A binder for this site on the Cupin 2 conserved barrel domain protein from Protofrankia must suit several kinds of chemistry at once. The target's strands present aromatic side chains and backbone groups able to form hydrogen bonds, with acidic and basic residues close by.

Target sequence: MHVSVTAGTALPHDVEATLVRQGLRPYRWSAGPGEIFDEHTHAQHKVLFCVNGKIIFRVGGTDWPMRPGDRLDLPANTRHEAIAGPAGATCVEAFLPATGPQPGDVSV

The binder is a nanobody (VHH), starting from this sequence: QVQLVESGGGLVQVGGSLRLSCVVSGSISDLYKIGWYRQAPGKRREMVADIAPWGVEGYAGSVKGRFTISRDNAKKTSYLQMNNVKPEDTGVYYCRLSSDLPYWGQGTQVTVSS

Folding the sequences together gives this model.
Amino acid sequence: MHVSVTAGTALPHDVEATLVRQGLRPYRWSAGPGEIFDEHTHAQHKVLFCVNGKIIFRVGGTDWPMRPGDRLDLPANTRHEAIAGPAGATCVEAFLPATGPQPGDVSV
Amino acid sequence: QVQLVESGGGLVQVGGSLRLSCVVSGSISDLYKIGWYRQAPGKRREMVADIAPWGVEGYAGSVKGRFTISRDNAKKTSYLQMNNVKPEDTGVYYCRLSSDLPYWGQGTQVTVSS
Repeated sequence: MHVSVTAGTALPHDVEATLVRQGLRPYRWSAGPGEIFDEHTHAQHKVLFCVNGKIIFRVGGTDWPMRPGDRLDLPANTRHEAIAGPAGATCVEAFLPATGPQPGDVSV
Repeated sequence: QVQLVESGGGLVQVGGSLRLSCVVSGSISDLYKIGWYRQAPGKRREMVADIAPWGVEGYAGSVKGRFTISRDNAKKTSYLQMNNVKPEDTGVYYCRLSSDLPYWGQGTQVTVSS
């Protein structure tokens, strides 16, 4: 499994509720203008949606820019960093447990 | 209306341990990511660790294996257990919380001495 950003057309009215119906436990977070998230890892696969603003994820030296509607799939234990755009960003994300929804089961 | 207060900082010897606490107060649900950041003099504030509402932990490479982040949602408190500290761990440690808006604490000083 590799990092991917999937372009979206429109997000549902309530992204969190949609993800909850799919068995996920999503949460929302925001970043200020130009805020940097230094390189780190998580032990679970992350599915993340940009819902406002812009944010660029960097993985292995490759930039993955995201606009509202875009979906990031970040495999478990993948080193990554990010920087929010000049107006900041708001994201909704959830981690996939080992025994539960798989990346292909998640759609908004 | 949301406030974050860090505590537990102080002087610690190289190789030692220290536990930081961050208490969240105000009107906010439990559905927030909380993180720990640090800033050394003359450097930018850098991420150390974060933890999702449901407990998934993230760590910067420089602290992975030495630091452990945790949270107690009933007490609205996050902890950063710092083990095997190094001189480069010296700095002001801040907790950060966000949902619709990011919030920062005022920081607690950690000084690692040889």

Residues are numbered sequentially along each chain, not by an antibody scheme. All structures and outcomes here are computed rather than measured, and real binding may differ. Each step is compared with the parent sequence, meaning the best design up to that point.

Step 1 combines K33V in CDR1 with D100Y in CDR3. The binder's K33 lies against target Y27 and W29, while D100 hydrogen-bonds through its backbone to target S30. The result is a large predicted loss, and the parent sequence stays. The variant cannot be placed on the target with confidence, so its contacts are unknown. Valine may be too short to cover the aromatic rings, but the two swaps cannot be judged separately.

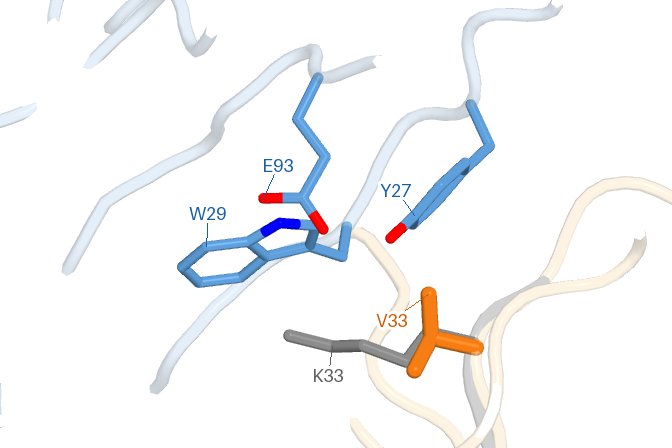
K33V, laid onto the parent's pose near target Y27, W29 and E93, with the old side chain gray, the new one orange and target residues blue. These views use one predicted model apiece and draw its polar contacts as dashes; a bond that most other predictions lack is treated as absent in the text.

Step 2 makes the CDR2 swap W54Y. The tryptophan rests on target R25 and hydrogen-bonds to its backbone. The modelled interaction gets much stronger, and this variant becomes the parent sequence. Y54 still rests on R25 but lacks the hydrogen bond. The smaller ring may fit more easily beside the arginine, although the contacts alone do not explain the gain.

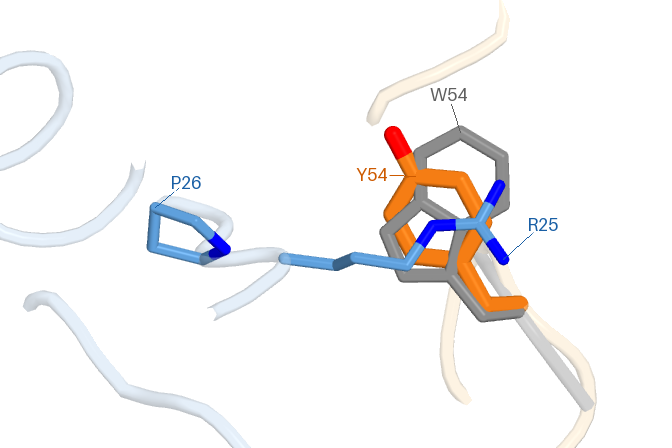
W54Y beside target R25 and P26.

Step 3 pairs E57P in CDR2 with S98R in CDR3. E57 only grazes target T41, H42 and A43, and S98 hydrogen-bonds to the backbone of target S30. A large predicted loss follows, and neither swap is kept. P57 remains just as peripheral, while R98 forms a salt bridge with target E35 and leans on F37. The binder's R96 loses its bond to the S30 backbone, and its K33 trades contact with target W29 for a salt bridge to E93, close to the like charge of target K46. Proline may distort CDR2, or these rearrangements may be costly.

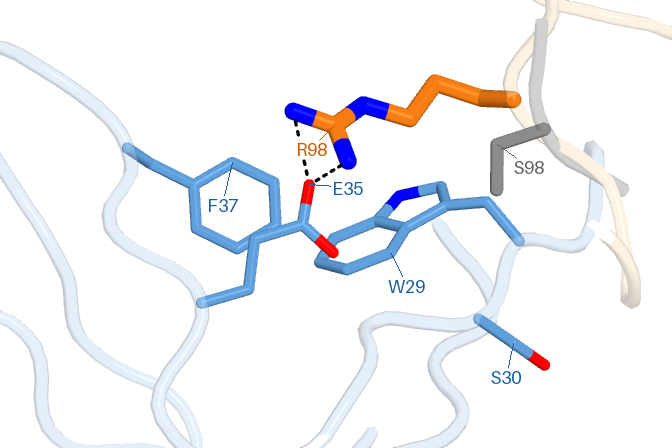
S98R among target W29, S30, E35 and F37.

Step 4 makes S98R alone, again replacing the serine that bonds to the target's S30 backbone. The modelled interaction is essentially unchanged, and the parent sequence stands. R98 lies against target W29 and F37 and pairs with E35, and binder M47 gains contact with target D38. K33 and R96 shift as in step 3, and the D100 backbone lets go of S30, so gains and losses plausibly cancel. The comparison points to E57P as the damaging swap in step 3, perhaps because proline restricts the backbone.

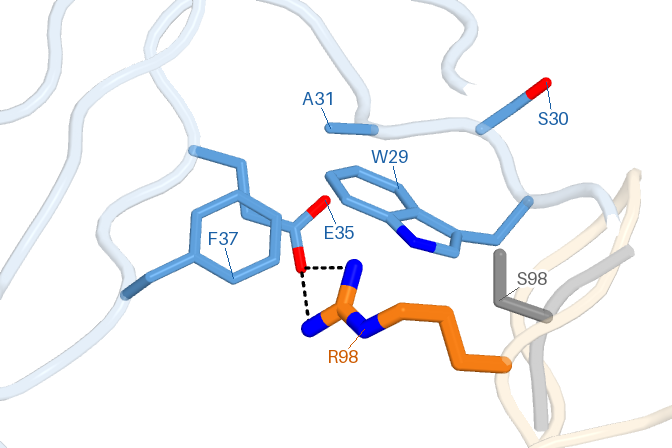
S98R with target W29, S30, A31, E35 and F37.

In step 5, Y54K replaces the ring that rests on target R25. The modelled interaction becomes much weaker, so tyrosine stays. K54 finds no lasting contact with the target. A flat aromatic ring can stack against arginine, whereas lysine offers no such face and carries the same charge, which probably accounts for the difference.

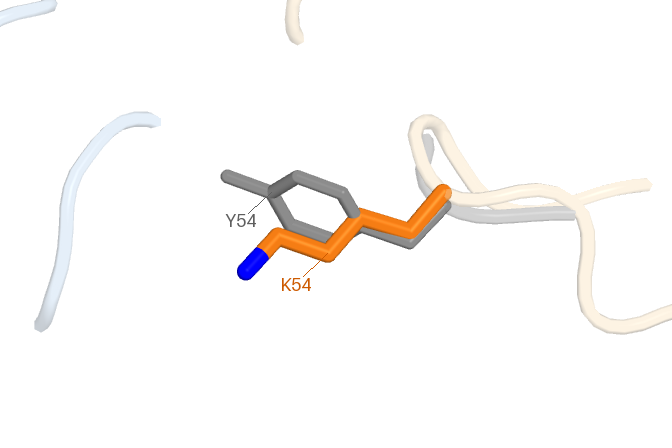
Y54K, with the old binder laid onto the new pose and no target residue near enough to draw.

Step 6 joins V56Y in CDR2 to L101P in CDR3. V56 sits against target Q44 and F95, and the L101 backbone hydrogen-bonds to target S30. The pair gives a predicted loss and is dropped. Y56 keeps the valine's partners, but binder A52 loses contact with F95. P101 has no stable contact, and the bonds from neighboring S98 and D100 to S30 are rearranged or lost. Proline's lack of an amide hydrogen and crowding by tyrosine are both possible causes.

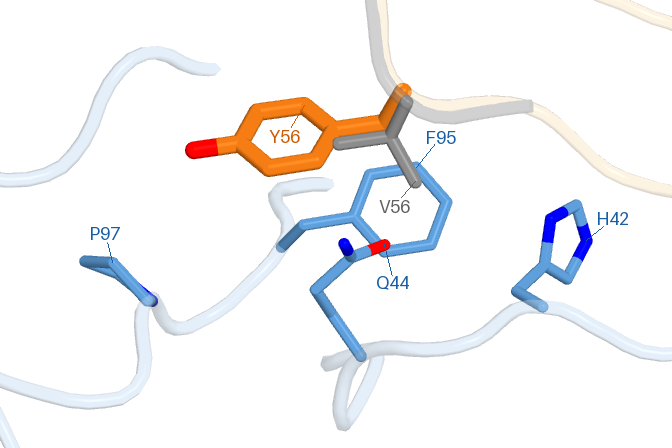
V56Y near target H42, Q44, F95 and P97.

Step 7 introduces R96I in CDR3, where the arginine forms a salt bridge with target E35 and hydrogen-bonds to the S30 backbone. The predicted loss is large, and R96 is retained. I96 does not engage the target steadily, most likely because a short, nonpolar side chain can replace neither the charge nor the hydrogen-bond donors.

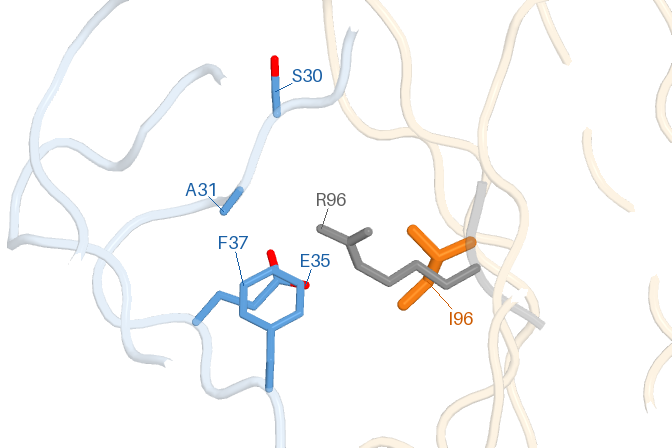
R96I with target S30, A31, E35 and F37.

Step 8 changes two CDR2 residues, through P53I and V56W. P53 lies on target Y27, and V56 on Q44 and F95. The modelled interaction gets far weaker, leaving the parent sequence in place. No reliable arrangement of the complex emerges. Both swaps add bulk and one removes proline's backbone constraint, so either could spoil the fit.

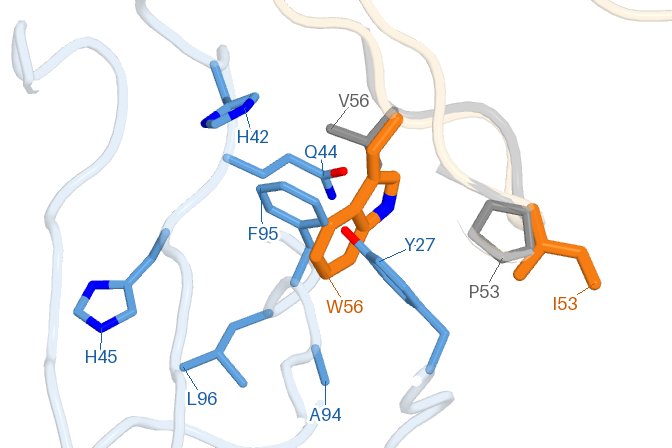
P53I and V56W, laid onto the parent's pose near target residues including Y27, H42, Q44 and F95.

Step 9 is S98D, at the serine that hydrogen-bonds to the target's S30 backbone. It brings a large predicted loss and is not carried forward. D98 touches target W29 but does not make that bond. A carboxylate cannot donate a hydrogen bond as serine does, and its charge is probably unwelcome near target E35.

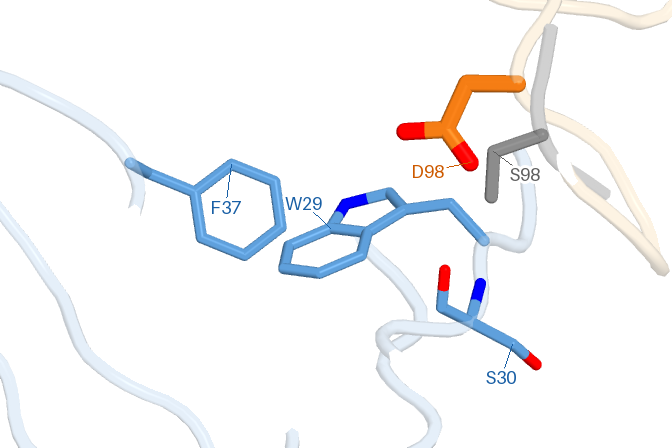
D98 from the S98D swap, beside target W29, S30 and F37.

Step 10 makes D100S, at a residue whose backbone bonds to target S30. The prediction hardly moves, and the parent sequence keeps D100. S100 forms the same bond, which suggests that either small polar side chain can support this main-chain contact.

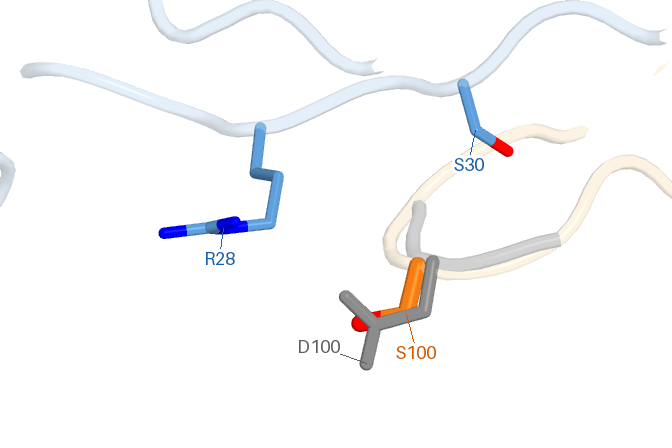
D100S next to target R28 and S30.

Step 11 turns to CDR2 with Y59T. The tyrosine pairs with target T41 through a hydrogen bond between their backbones. There is no appreciable predicted gain or loss, and Y59 remains. T59 preserves the pairing, so the ring appears dispensable, at least when replaced by a residue as well suited to strands as threonine.

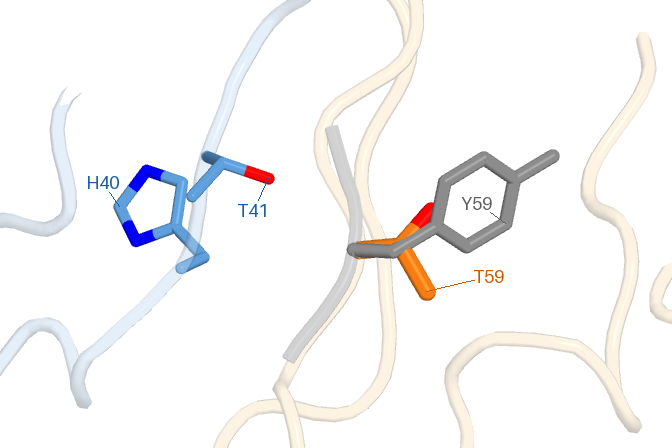
Y59T alongside target H40 and T41.

In step 12, R96S replaces the arginine that reaches target E35 and the S30 backbone. The modelled interaction weakens sharply, and the swap is discarded. S96 holds no consistent contact with the target. Since polar serine fares as poorly as nonpolar isoleucine, this position seems to need arginine's length and positive charge.

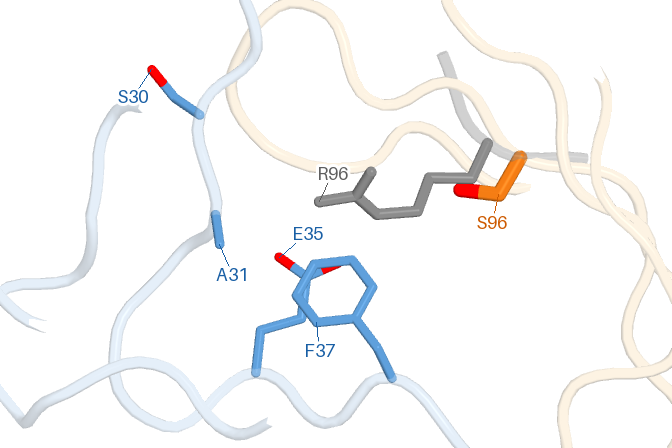
R96S with target S30, A31, E35 and F37.

Step 13 combines S98R and P102S in CDR3. S98 bonds to the backbone of target S30, a residue that P102 only brushes. The outcome is a predicted gain, and both swaps enter the parent sequence. R98 lies against target W29 and F37, pairs with E35 and also hydrogen-bonds to the S30 backbone, while S102 makes no lasting contact. Binder M47 gains contact with target D38, and R96 and D100 lose their bonds to S30.

Unlike in step 4, position 98 keeps its bond to S30 and binder K33 stays on target W29. Removing the proline may give the loop enough freedom to seat the arginine well, an indirect effect from a residue with little contact of its own.

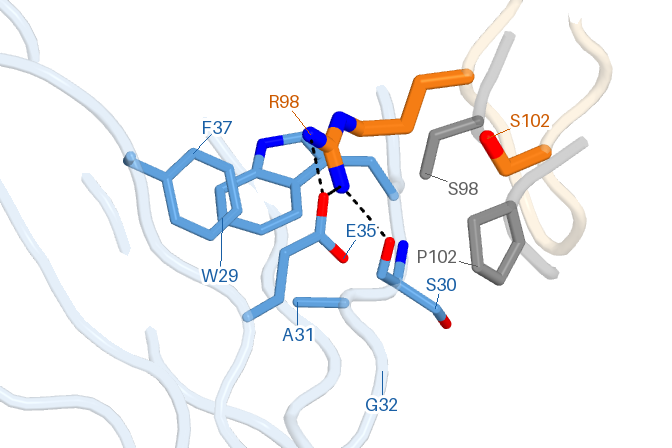
S98R and P102S with target W29, S30, A31, G32, E35 and F37.

Step 14 applies R98S while keeping S102, replacing the arginine that engages target W29, S30, E35 and F37. The modelled interaction gets weaker, so R98 stays. S98 retains only the bond to the S30 backbone. Binder R96 and S99 gain bonds to S30 and R44 touches target I36, while M47 loses its packing against D38. P102S alone therefore does not reproduce the gain of step 13, and because S98R alone is neutral, the two swaps appear to work together.

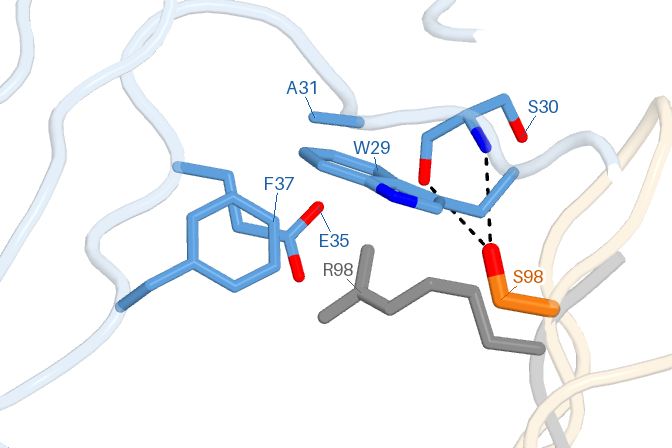
R98S among target W29, S30, A31, E35 and F37.

Step 15 couples A52T in CDR2 with R98N. A52 nestles against target Y27 and F95, and R98 spans W29, S30, E35 and F37. Together they cause a large predicted loss, and neither is adopted. T52 keeps both aromatic partners, and N98 touches W29 and hydrogen-bonds to S30 but no longer engages E35 or F37. Among other shifts, binder E46 comes near the like charge of target D38, and binder V56 leaves target Q44. The missing salt bridge is a plausible cause, though threonine's added bulk may contribute.

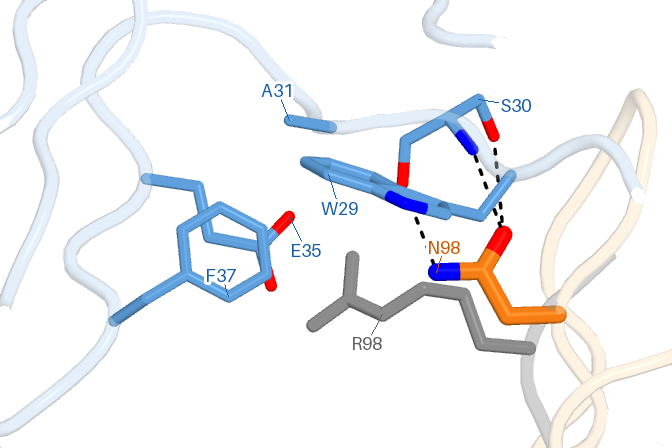
R98N with target W29, S30, A31, E35 and F37.

Step 16 makes P53M, at the proline lying on target Y27. The modelled interaction is far weaker, and P53 is kept. The variant's position on the target is too uncertain to assign contacts. Proline's compact ring may both fit Y27 and hold the CDR2 turn in shape, a reading that also agrees with step 8.

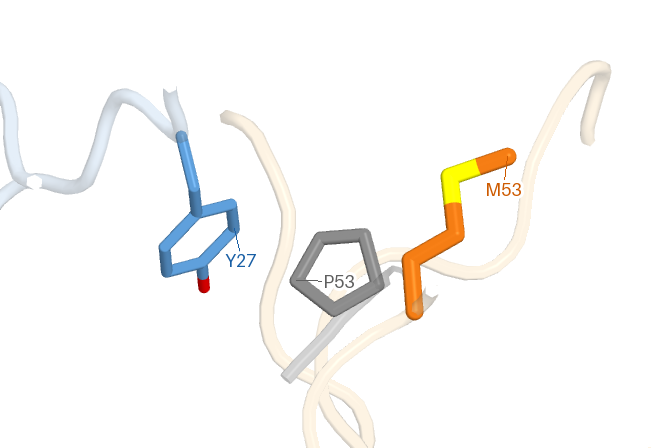
P53M beside target Y27.

The best design overall is that of step 13, carrying W54Y, S98R and P102S. It shows a large predicted gain over the start, and its interface is modelled with confidence.

Final sequence: QVQLVESGGGLVQVGGSLRLSCVVSGSISDLYKIGWYRQAPGKRREMVADIAPYGVEGYAGSVKGRFTISRDNAKKTSYLQMNNVKPEDTGVYYCRLRSDLSYWGQGTQVTVSS

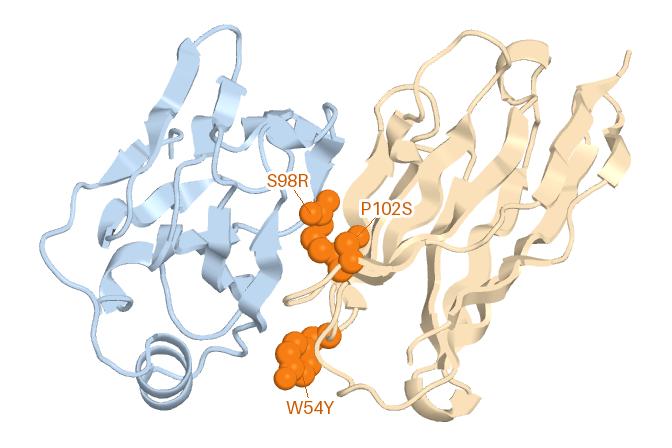
The whole final complex, with the target pale blue, the binder pale orange and the side chains that differ from the start as orange spheres.

The predictions favor a binder that covers the target's aromatic residues and brings positive charge to its acidic ones. In CDR3, this means arginines at 96 and 98 directed at target E35, with R98 also covering W29 and F37 and apparently helped by serine in place of proline at 102. In CDR2, tyrosine is the preferred residue of those tried at 54 against target R25, proline is favored at 53 against Y27, and compact A52 and V56 lie on F95. Binder K33 covers target Y27 and W29 and pairs with E93, while framework R44, M47 and K64, which no step varies, engage target D38, H40 and T41.

Backbone pairing from binder positions 59 and 99 to target T41 and S30 completes the interface, and threonine at 59 and serine at 100 are tolerated. The predictions disfavor short, uncharged residues at 96, aspartate at 98, lysine at 54, replacement of P53 and probably proline at 57. Extra bulk at 52, 56 or 100, valine at 33 and proline at 101 also call for caution, although each appears only alongside another swap.